# Fitting a nanobody to a Trametes EF-hand domain-containing protein

A surface that mixes long, charged side chains with apolar patches is awkward to bind, because covering it strips water from polar groups that then need new partners. The site on this EF-hand domain-containing protein from Trametes posed that problem.

Target sequence: MSFYLKHRNFKVMASIFKISTGDRHSIRWEDFVHTMSALGFRYSTNKGSQRTFKPRRSELKPNFRCHEERQLDAYRQDVIAPKLTAHFGWTASSFKLKQ

Starting nanobody: QVQLVETGGGLVQPGGSLRLSCAASGFTFSSSWMGWARQVPGKGLEWVSYITSEDVMAYQDSVKGRFTISRDNAKSTVYLQMNSLKPEDTAVYYCATYDDSKKDDDGVLSWGQGTQVTVSS

Folding the sequences together gives this model.
Amino acid sequence: MSFYLKHRNFKVMASIFKISTGDRHSIRWEDFVHTMSALGFRYSTNKGSQRTFKPRRSELKPNFRCHEERQLDAYRQDVIAPKLTAHFGWTASSFKLKQ
Amino acid sequence: QVQLVETGGGLVQPGGSLRLSCAASGFTFSSSWMGWARQVPGKGLEWVSYITSEDVMAYQDSVKGRFTISRDNAKSTVYLQMNSLKPEDTAVYYCATYDDSKKDDDGVLSWGQGTQVTVSS
């Protein structure tokens, strides 16, 4: 699937997937959650720092789980990007800026 | 109760265009996820396109650039504009929404009756 996102949400994915050279920046957890919710995921808090992103059944994918971080710095983004790719098949080409 | 009614299907030559409409009722449309799926002969259902409550638009890669999803909240209607149609686009197209009336982890899809799209010379 290819997604067309408004600038606020596009910046998050552009940083995670390094869509262009100047796109990498630290991401607040709240902005990551907002972007996942805009993509149609349901967000739930679990015990401790564990968080669950539940795709609607229309995506036919299992739940994505990760630990909450106050900030997703470059290292944490480099960890989460391949997990998102393995889980959903997302790459830099999956995301476009909505005009 | 949720009702979805598709219109706009038909027979069209390759390269042609069709516009599908899905009139919705029985739920709060403006905050809803809306999608188009298709049943290709001999294959299972596949998602073609969807639009989220935040107006994120998603497209299957085989239709990207040819198909455009849109919604009109005032008319409670979602559209699929299909351009540059190919024989492989031949399918029954279904409109769908999530029924979020129960706040649990497993939203239930509601489906329309489907509309046939046939792309043939």
């Amino acid at each position: 699937m290819s997604f067309y996102l408004k600038h606020r949400n596009f910046k998050v994915m552009a940083s995670i997937f390094k869509i262009s050279t100047g796109d990498r920046h630290s991401i607040r957890w709240e902005d990551f959650v907002h972007t996942m919710s805009a993509l149609g995921f349901r967000y739930s808090t679990n015990k401790g720092s564990q968080r669950t992103f539940k795709p609607r059944r229309s995506e036919l994918k299992p739940n994505f789980r990760c630990h909450e971080e106050r900030q997703l710095d470059a290292y944490r983004q480099d960890v989460i990007a391949p997990k998102l790719t393995a889980h959903f098949g997302w790459t830099a080409s999956s995301f476009k800026l909505k005009q | 109760q949720v009702q979805l009614v598709e219109t706009g299907g038909g027979l069209v030559q390759p390269g042609g265009s069709l516009r599908l409409s899905c009139a919705a009722s029985g739920f709060t449309f403006s905050s809803s996820w809306m999608g188009w799926a298709r049943q290709v002969p001999g294959k299972g259902l596949e998602w073609v396109s969807y639009i989220t409550s935040e107006d994120v638009m998603a497209y299957q890669d085989s239709v990207k650039g040819r198909f455009t999803i849109s919604r009109d909240n005032a008319k409670s209607t979602v559209y699929l504009q299909m351009n540059s149609l190919k024989p492989e686009d031949t399918a029954v197209y279904y409109c769908a929404t999530y029924d979020d009336s129960k706040k649990d982890d497993d939203g239930v899809l509601s489906w329309g009756q489907g509309t046939q799209v046939t792309v043939s010379s």

However plausible they seem, all structures and binding effects here were computed, not measured. Numbering runs sequentially along each chain, without an antibody scheme, and residues belong to the nanobody unless identified as the target's.

## The CDR loops

The starting nanobody, the first working design, had no reliable placement on the target, so its residues had no assignable contacts.

Step 1 combined S31K in CDR1 with Y98D and D106G in CDR3. The set was predicted to be roughly neutral and was not kept. The pose remained uncertain.

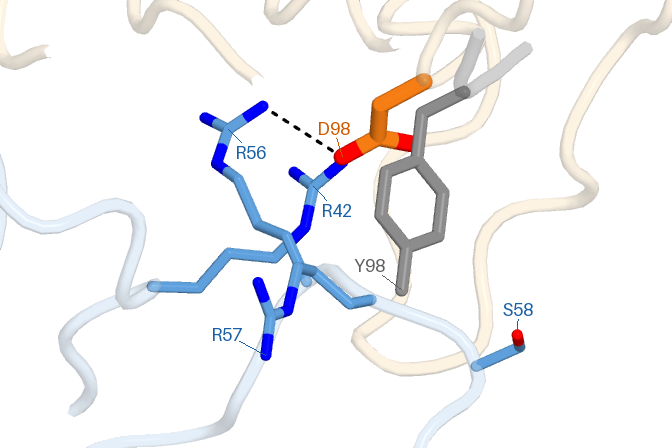
Y98D is shown with target R42, R56, R57 and S58, with the old side chain gray, the new one orange and the target residues blue. These views use one predicted model apiece and draw its polar contacts as dashes; the description keeps to bonds found in a majority of the models.

Step 2 tried A58G in CDR2 with Y98F, D105Y and D106S in CDR3. The variant scored below the working design, and no dependable pose emerged to explain why.

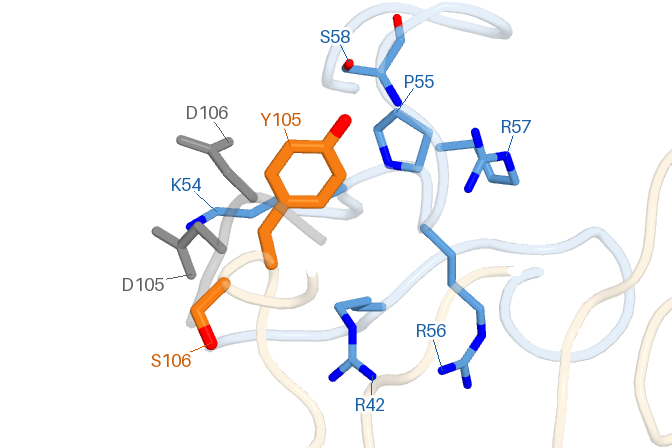
D105Y and D106S are shown with target R42 and K54 through S58.

Step 3 paired Y59V in CDR2 with the CDR3 charge reversal K103E. This pair underperformed in silico, again without interpretable contacts.

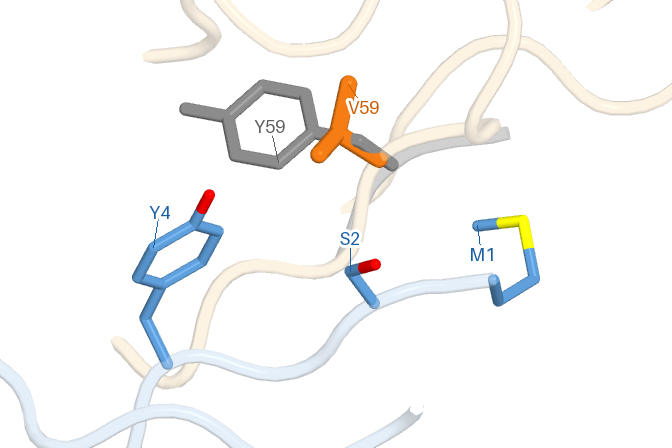
Y59V is shown with target M1, S2 and Y4.

Step 4 placed aliphatic side chains in CDR3 through Y98I and G107A. They were predicted to be deleterious together. The placement stayed unresolved, and the starting sequence remained the working design.

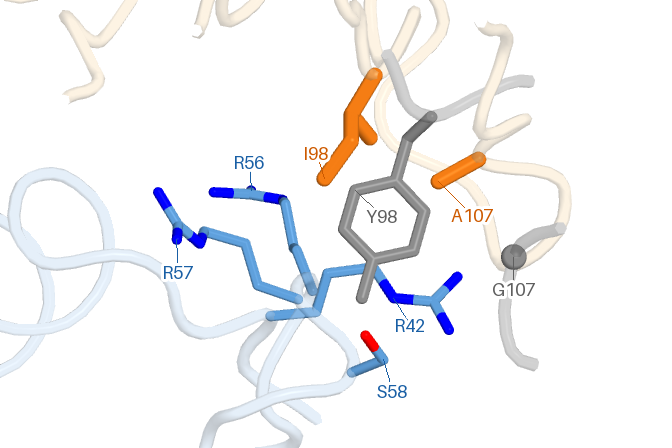
Y98I and G107A are shown with target R42, R56, R57 and S58.

## CDR2 and the target's N-terminal strand and nearby helix

Step 5 made M57E and Y59V, at CDR2 positions with no known partners. The variant scored above the starting sequence and became the working design. A pose now emerged in which E57 and V59 formed backbone-to-backbone hydrogen bonds with target Y4 and S2, respectively, as neighboring strands do. E57 also lay against target K98 and formed a salt bridge with it. Valine favors extended backbones, and the charge pair may have fixed the strand register. Y59V had not sufficed alongside K103E, however, and neither substitution was tested alone.

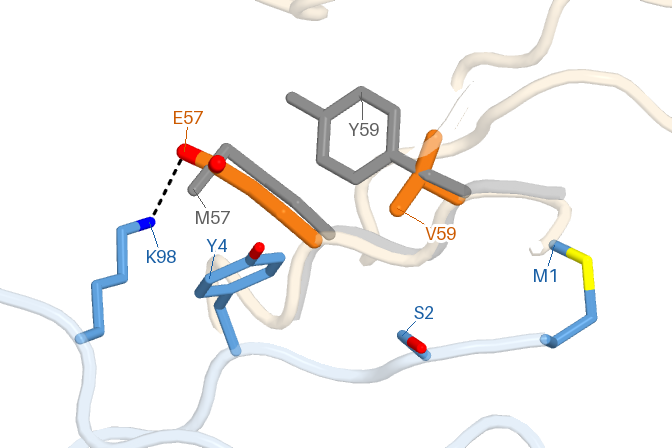
M57E and Y59V are shown with target M1, S2, Y4 and K98.

Step 6 introduced E54Y and D106P. E54 had rested on target A38, while D106 had formed a salt bridge with target R42. The pair was expected to enhance affinity and was carried forward. Y54 covered both S37 and A38 of the target helix, whereas P106 only grazed target R56 and R57. Broader aromatic packing, a stiffer CDR3, or both may have outweighed the lost salt bridge.

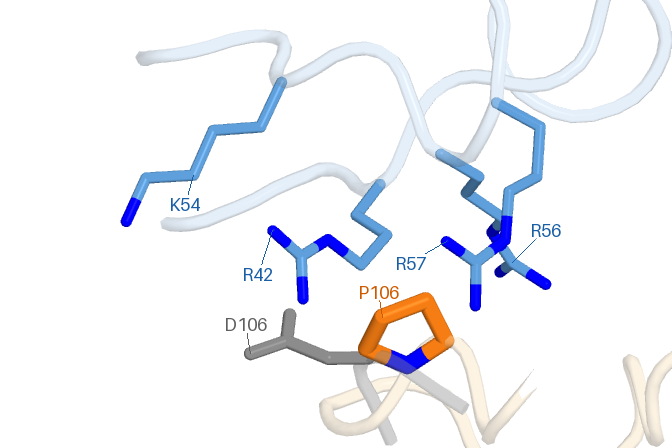
D106P is shown with target R42, K54, R56 and R57.

Step 7 added two acids, Y50D and K103E. Y50 had packed against target M1, and K103 had brushed target R42. The result scored far below the working design. With no reliable pose left, the cause was unclear. K103E had now appeared in two unfavorable variants, though never alone.

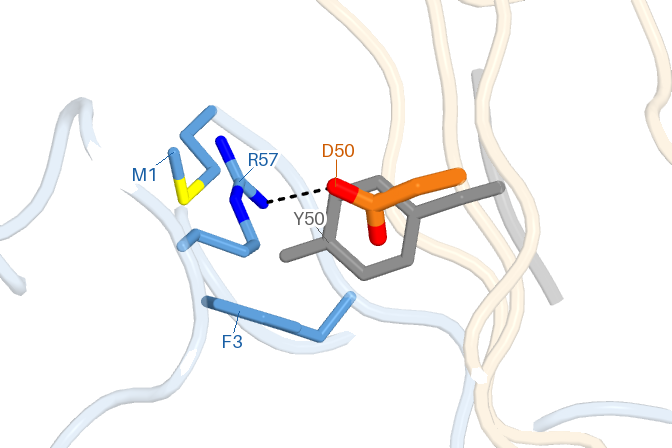
Y50D is shown with target M1, F3 and R57.

Step 8 combined Y54E, E57I and V108T. Y54 had covered target S37 and A38, E57 had engaged target Y4 and K98, and V108 had lacked a steady partner. The combination was expected to reduce affinity sharply, and the pose became uncertain. Because E54 had been compatible with a defined pose in step 5, losing the E57 salt bridge was a plausible cause, though an unproven one.

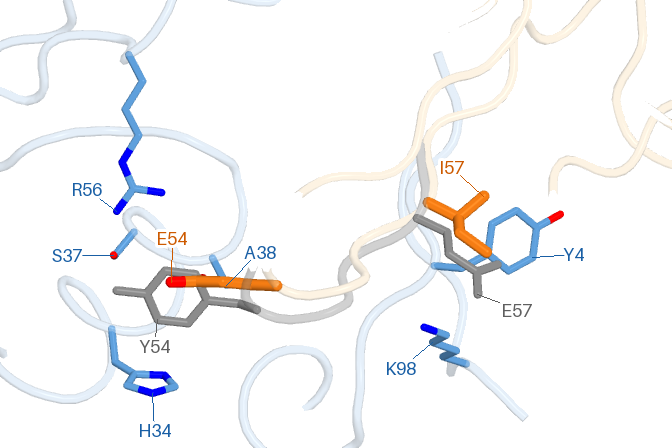
E57I and Y54E are shown with target Y4, H34, S37, A38, R56 and K98.

Step 9 made Y50F, Y54N, V59G and L109M. Y50 had touched target M1, Y54 the target helix and V59 the backbone of target S2, while L109 had made no lasting contact. This variant underperformed badly in silico and could not be placed with confidence. A smaller side chain at 54 and a flexible glycine in the paired strand could both have contributed.

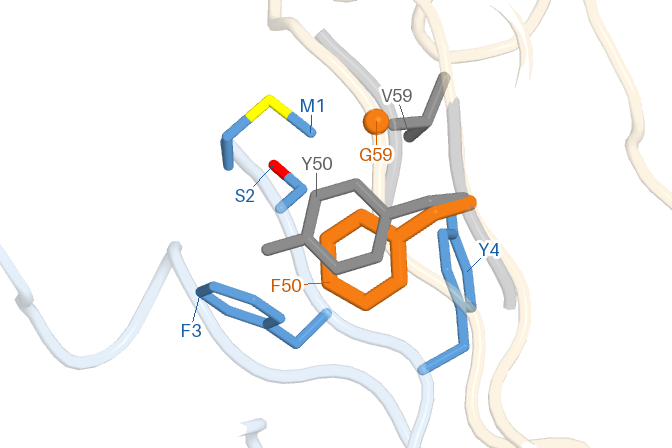
Y50F and V59G are shown with target M1, S2, F3 and Y4, with the variant laid onto the earlier design's pose.

Step 10 introduced charges through I51D and L109K, where neither original residue had touched the target steadily. The change was predicted to be strongly deleterious. The new residues found no target partners either. Elsewhere, W47 gained packing against target R57, but V56 lost target F3, and E57 lost its packing and salt bridge with target K98. The harm therefore seemed indirect, perhaps because a charge at 51 disturbed the hydrophobic support of CDR2.

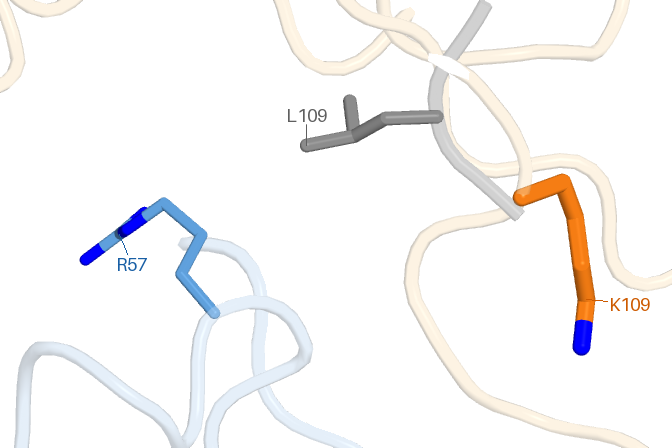
L109K is shown with target R57.

## Around the target's R56 and R57 loop

Step 11 replaced three aromatics in the step 6 design through W33L, Y50D and Y98V. W33 had lacked a stable contact, Y50 had leaned on target M1, and Y98 on target R56. The variant outperformed the working design in silico and replaced it.

L33 now packed against target R56 and R57, while V98 barely reached target R56. D50 met target R57 through packing and a salt bridge, despite the like charge of target E59 nearby. Elsewhere, V56 gained packing with target L39 and E57 with target Y4, while D61 lost its packing with target M1. Y50D had fared very differently in step 7, so context mattered. Smaller neighbors may have made room for the target arginine, or the absence of K103E may have been decisive.

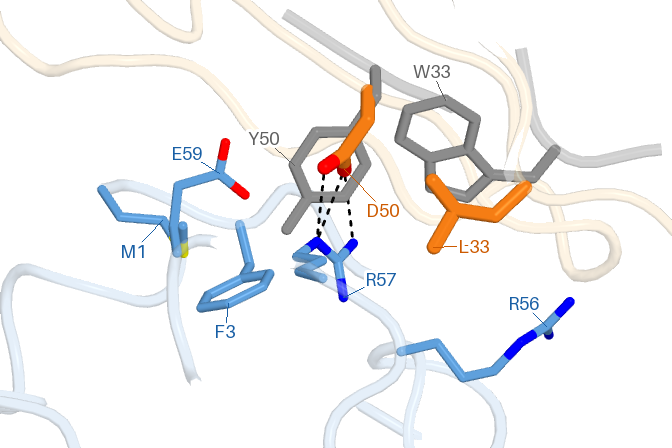
Y50D and W33L are shown with target M1, F3, R56, R57 and E59.

Step 12 tested D50Y and D55G. D50 had paired with target R57, and D55 had made a backbone hydrogen bond to target K98. The variant scored far below the working design. It adopted a different pose, with Y50 against target P82 and T85 and hydrogen-bonded to the latter, while G55 had no steady partner. Those new contacts apparently did not compensate for the original arrangement.

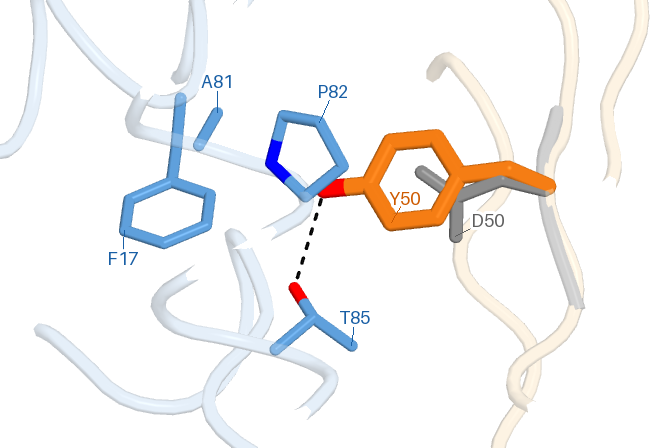
D50Y is shown with target F17, A81, P82 and T85, with the old binder laid onto the new pose.

## The CDR2 flank, CDR1 and CDR3

Step 13 made Y54S and A58W. Y54 had by now spanned target H34, S37 and A38, and A58 had sat against target F3. A large reduction in affinity was predicted, and no trustworthy pose remained. Serine probably covered too little of the helix, and tryptophan may have crowded the strand, but their effects were not separated.

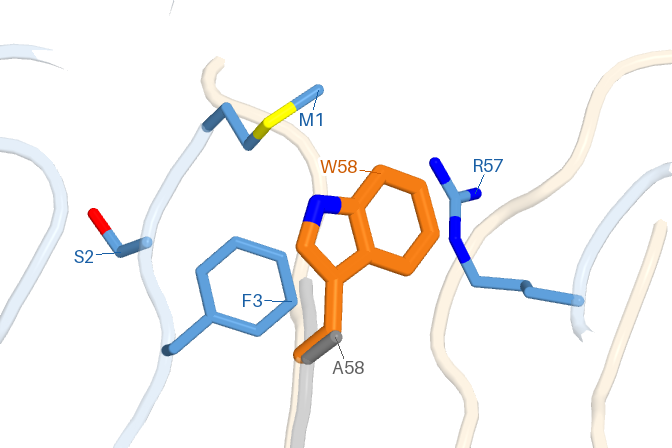
A58W is shown with target M1, S2, F3 and R57.

Step 14 combined L33F, D55Y, V59S and D100E. L33 had contacted target R56 and R57, while D55 and V59 had made backbone hydrogen bonds to target K98 and S2. D100 had formed salt bridges with target R42 and R56, also packing against the latter. The set was predicted to be highly deleterious and left the placement unresolved. Added bulk, weaker strand preference or a displaced carboxylate could each have been responsible.

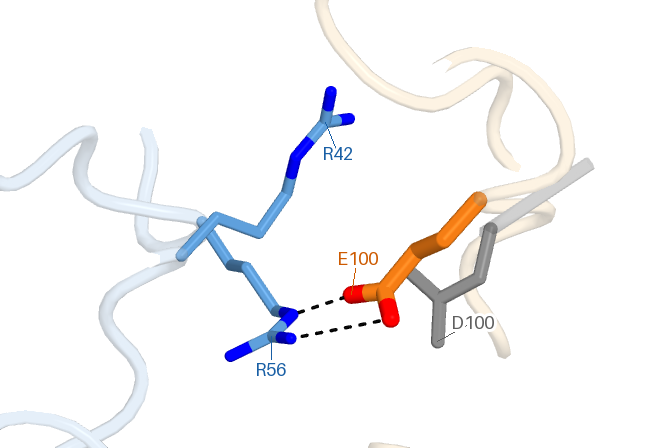
D100E is shown with target R42 and R56.

Step 15 tried L33V, D55I and D104L. L33 had lain against target R56 and R57, while D55 and D104 had made backbone hydrogen bonds to target K98 and K54. In silico, the variant underperformed by a wide margin, leaving no reliable contacts to inspect. Valine may have been too short at 33, although every variant that replaced D55 had also fared poorly.

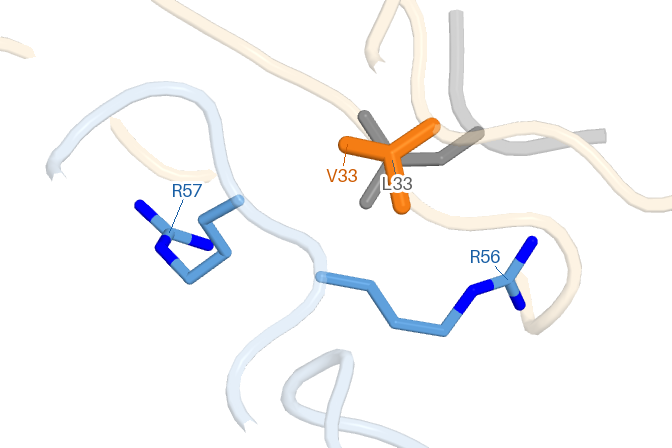
L33V is shown with target R56 and R57.

Step 16 applied S31K, V98L, D104N and V108Y to the step 11 design. S31 and V98 had only skimmed target R56, D104 had hydrogen-bonded to target K54, and V108 had lacked a stable contact. The combination was predicted to be beneficial and was kept.

L98 packed against target R56 and made a backbone hydrogen bond to it, and G107 gained a backbone-to-backbone bond with the same residue. K31 only grazed target R56, Y108 lightly touched target E59, and N104 had no steady partner. Leucine's longer reach may have seated CDR3 against the target loop, though no variant isolated that effect.

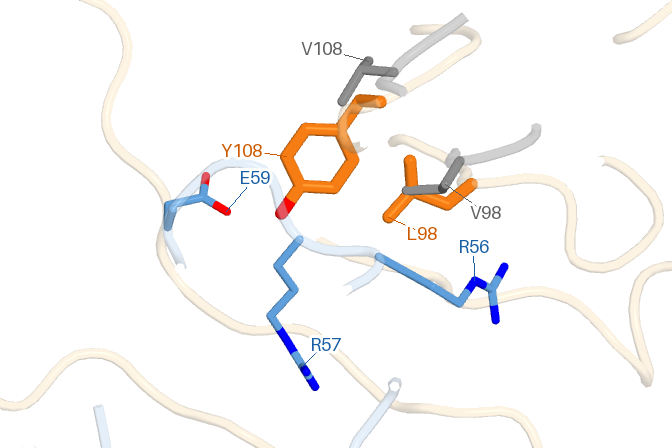
V98L and V108Y are shown with target R56, R57 and E59.

## The whole interface

The step 16 design was the best overall and scored far above the start, with moderate confidence in its predicted interface. It carried S31K, W33L, Y50D, E54Y, M57E, Y59V, Y98L, D104N, D106P and V108Y.

Final nanobody: QVQLVETGGGLVQPGGSLRLSCAASGFTFSKSLMGWARQVPGKGLEWVSDITSYDVEAVQDSVKGRFTISRDNAKSTVYLQMNSLKPEDTAVYYCATLDDSKKNDPGYLSWGQGTQVTVSS

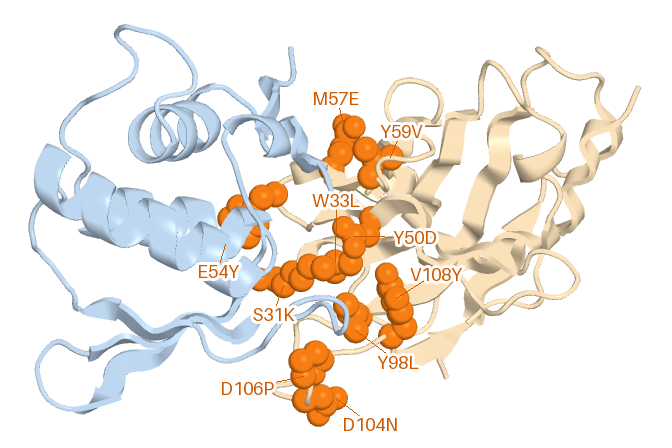
The final complex is shown with the target pale blue, the nanobody pale orange and the side chains that differ from the start as orange spheres.

The predictions favored a CDR2 that paired with the target's N-terminal strand, with an acid at 57 for target K98, a small residue at 58 against target F3 and a strand-forming valine at 59. Beside it, V56 met the target's apolar F3, L5, A38 and L39, and an aromatic at 54 covered the helix. Framework W47, D61 and K64 added contacts around target M1 and S2.

At the target's arginines, the favored combination was aliphatic packing plus well-placed acids: leucines at 33 and 98, D50 for target R57 and D100 for target R56. CDR3 backbone hydrogen bonds to target R42 and R56 completed that side.

Because substitutions always came in groups, the warnings remain tentative. The predictions argued against shrinking Y54, replacing D55 or E57, adding bulk at 58, putting glycine or serine at 59, charging I51 and L109, or reversing the charge of K103.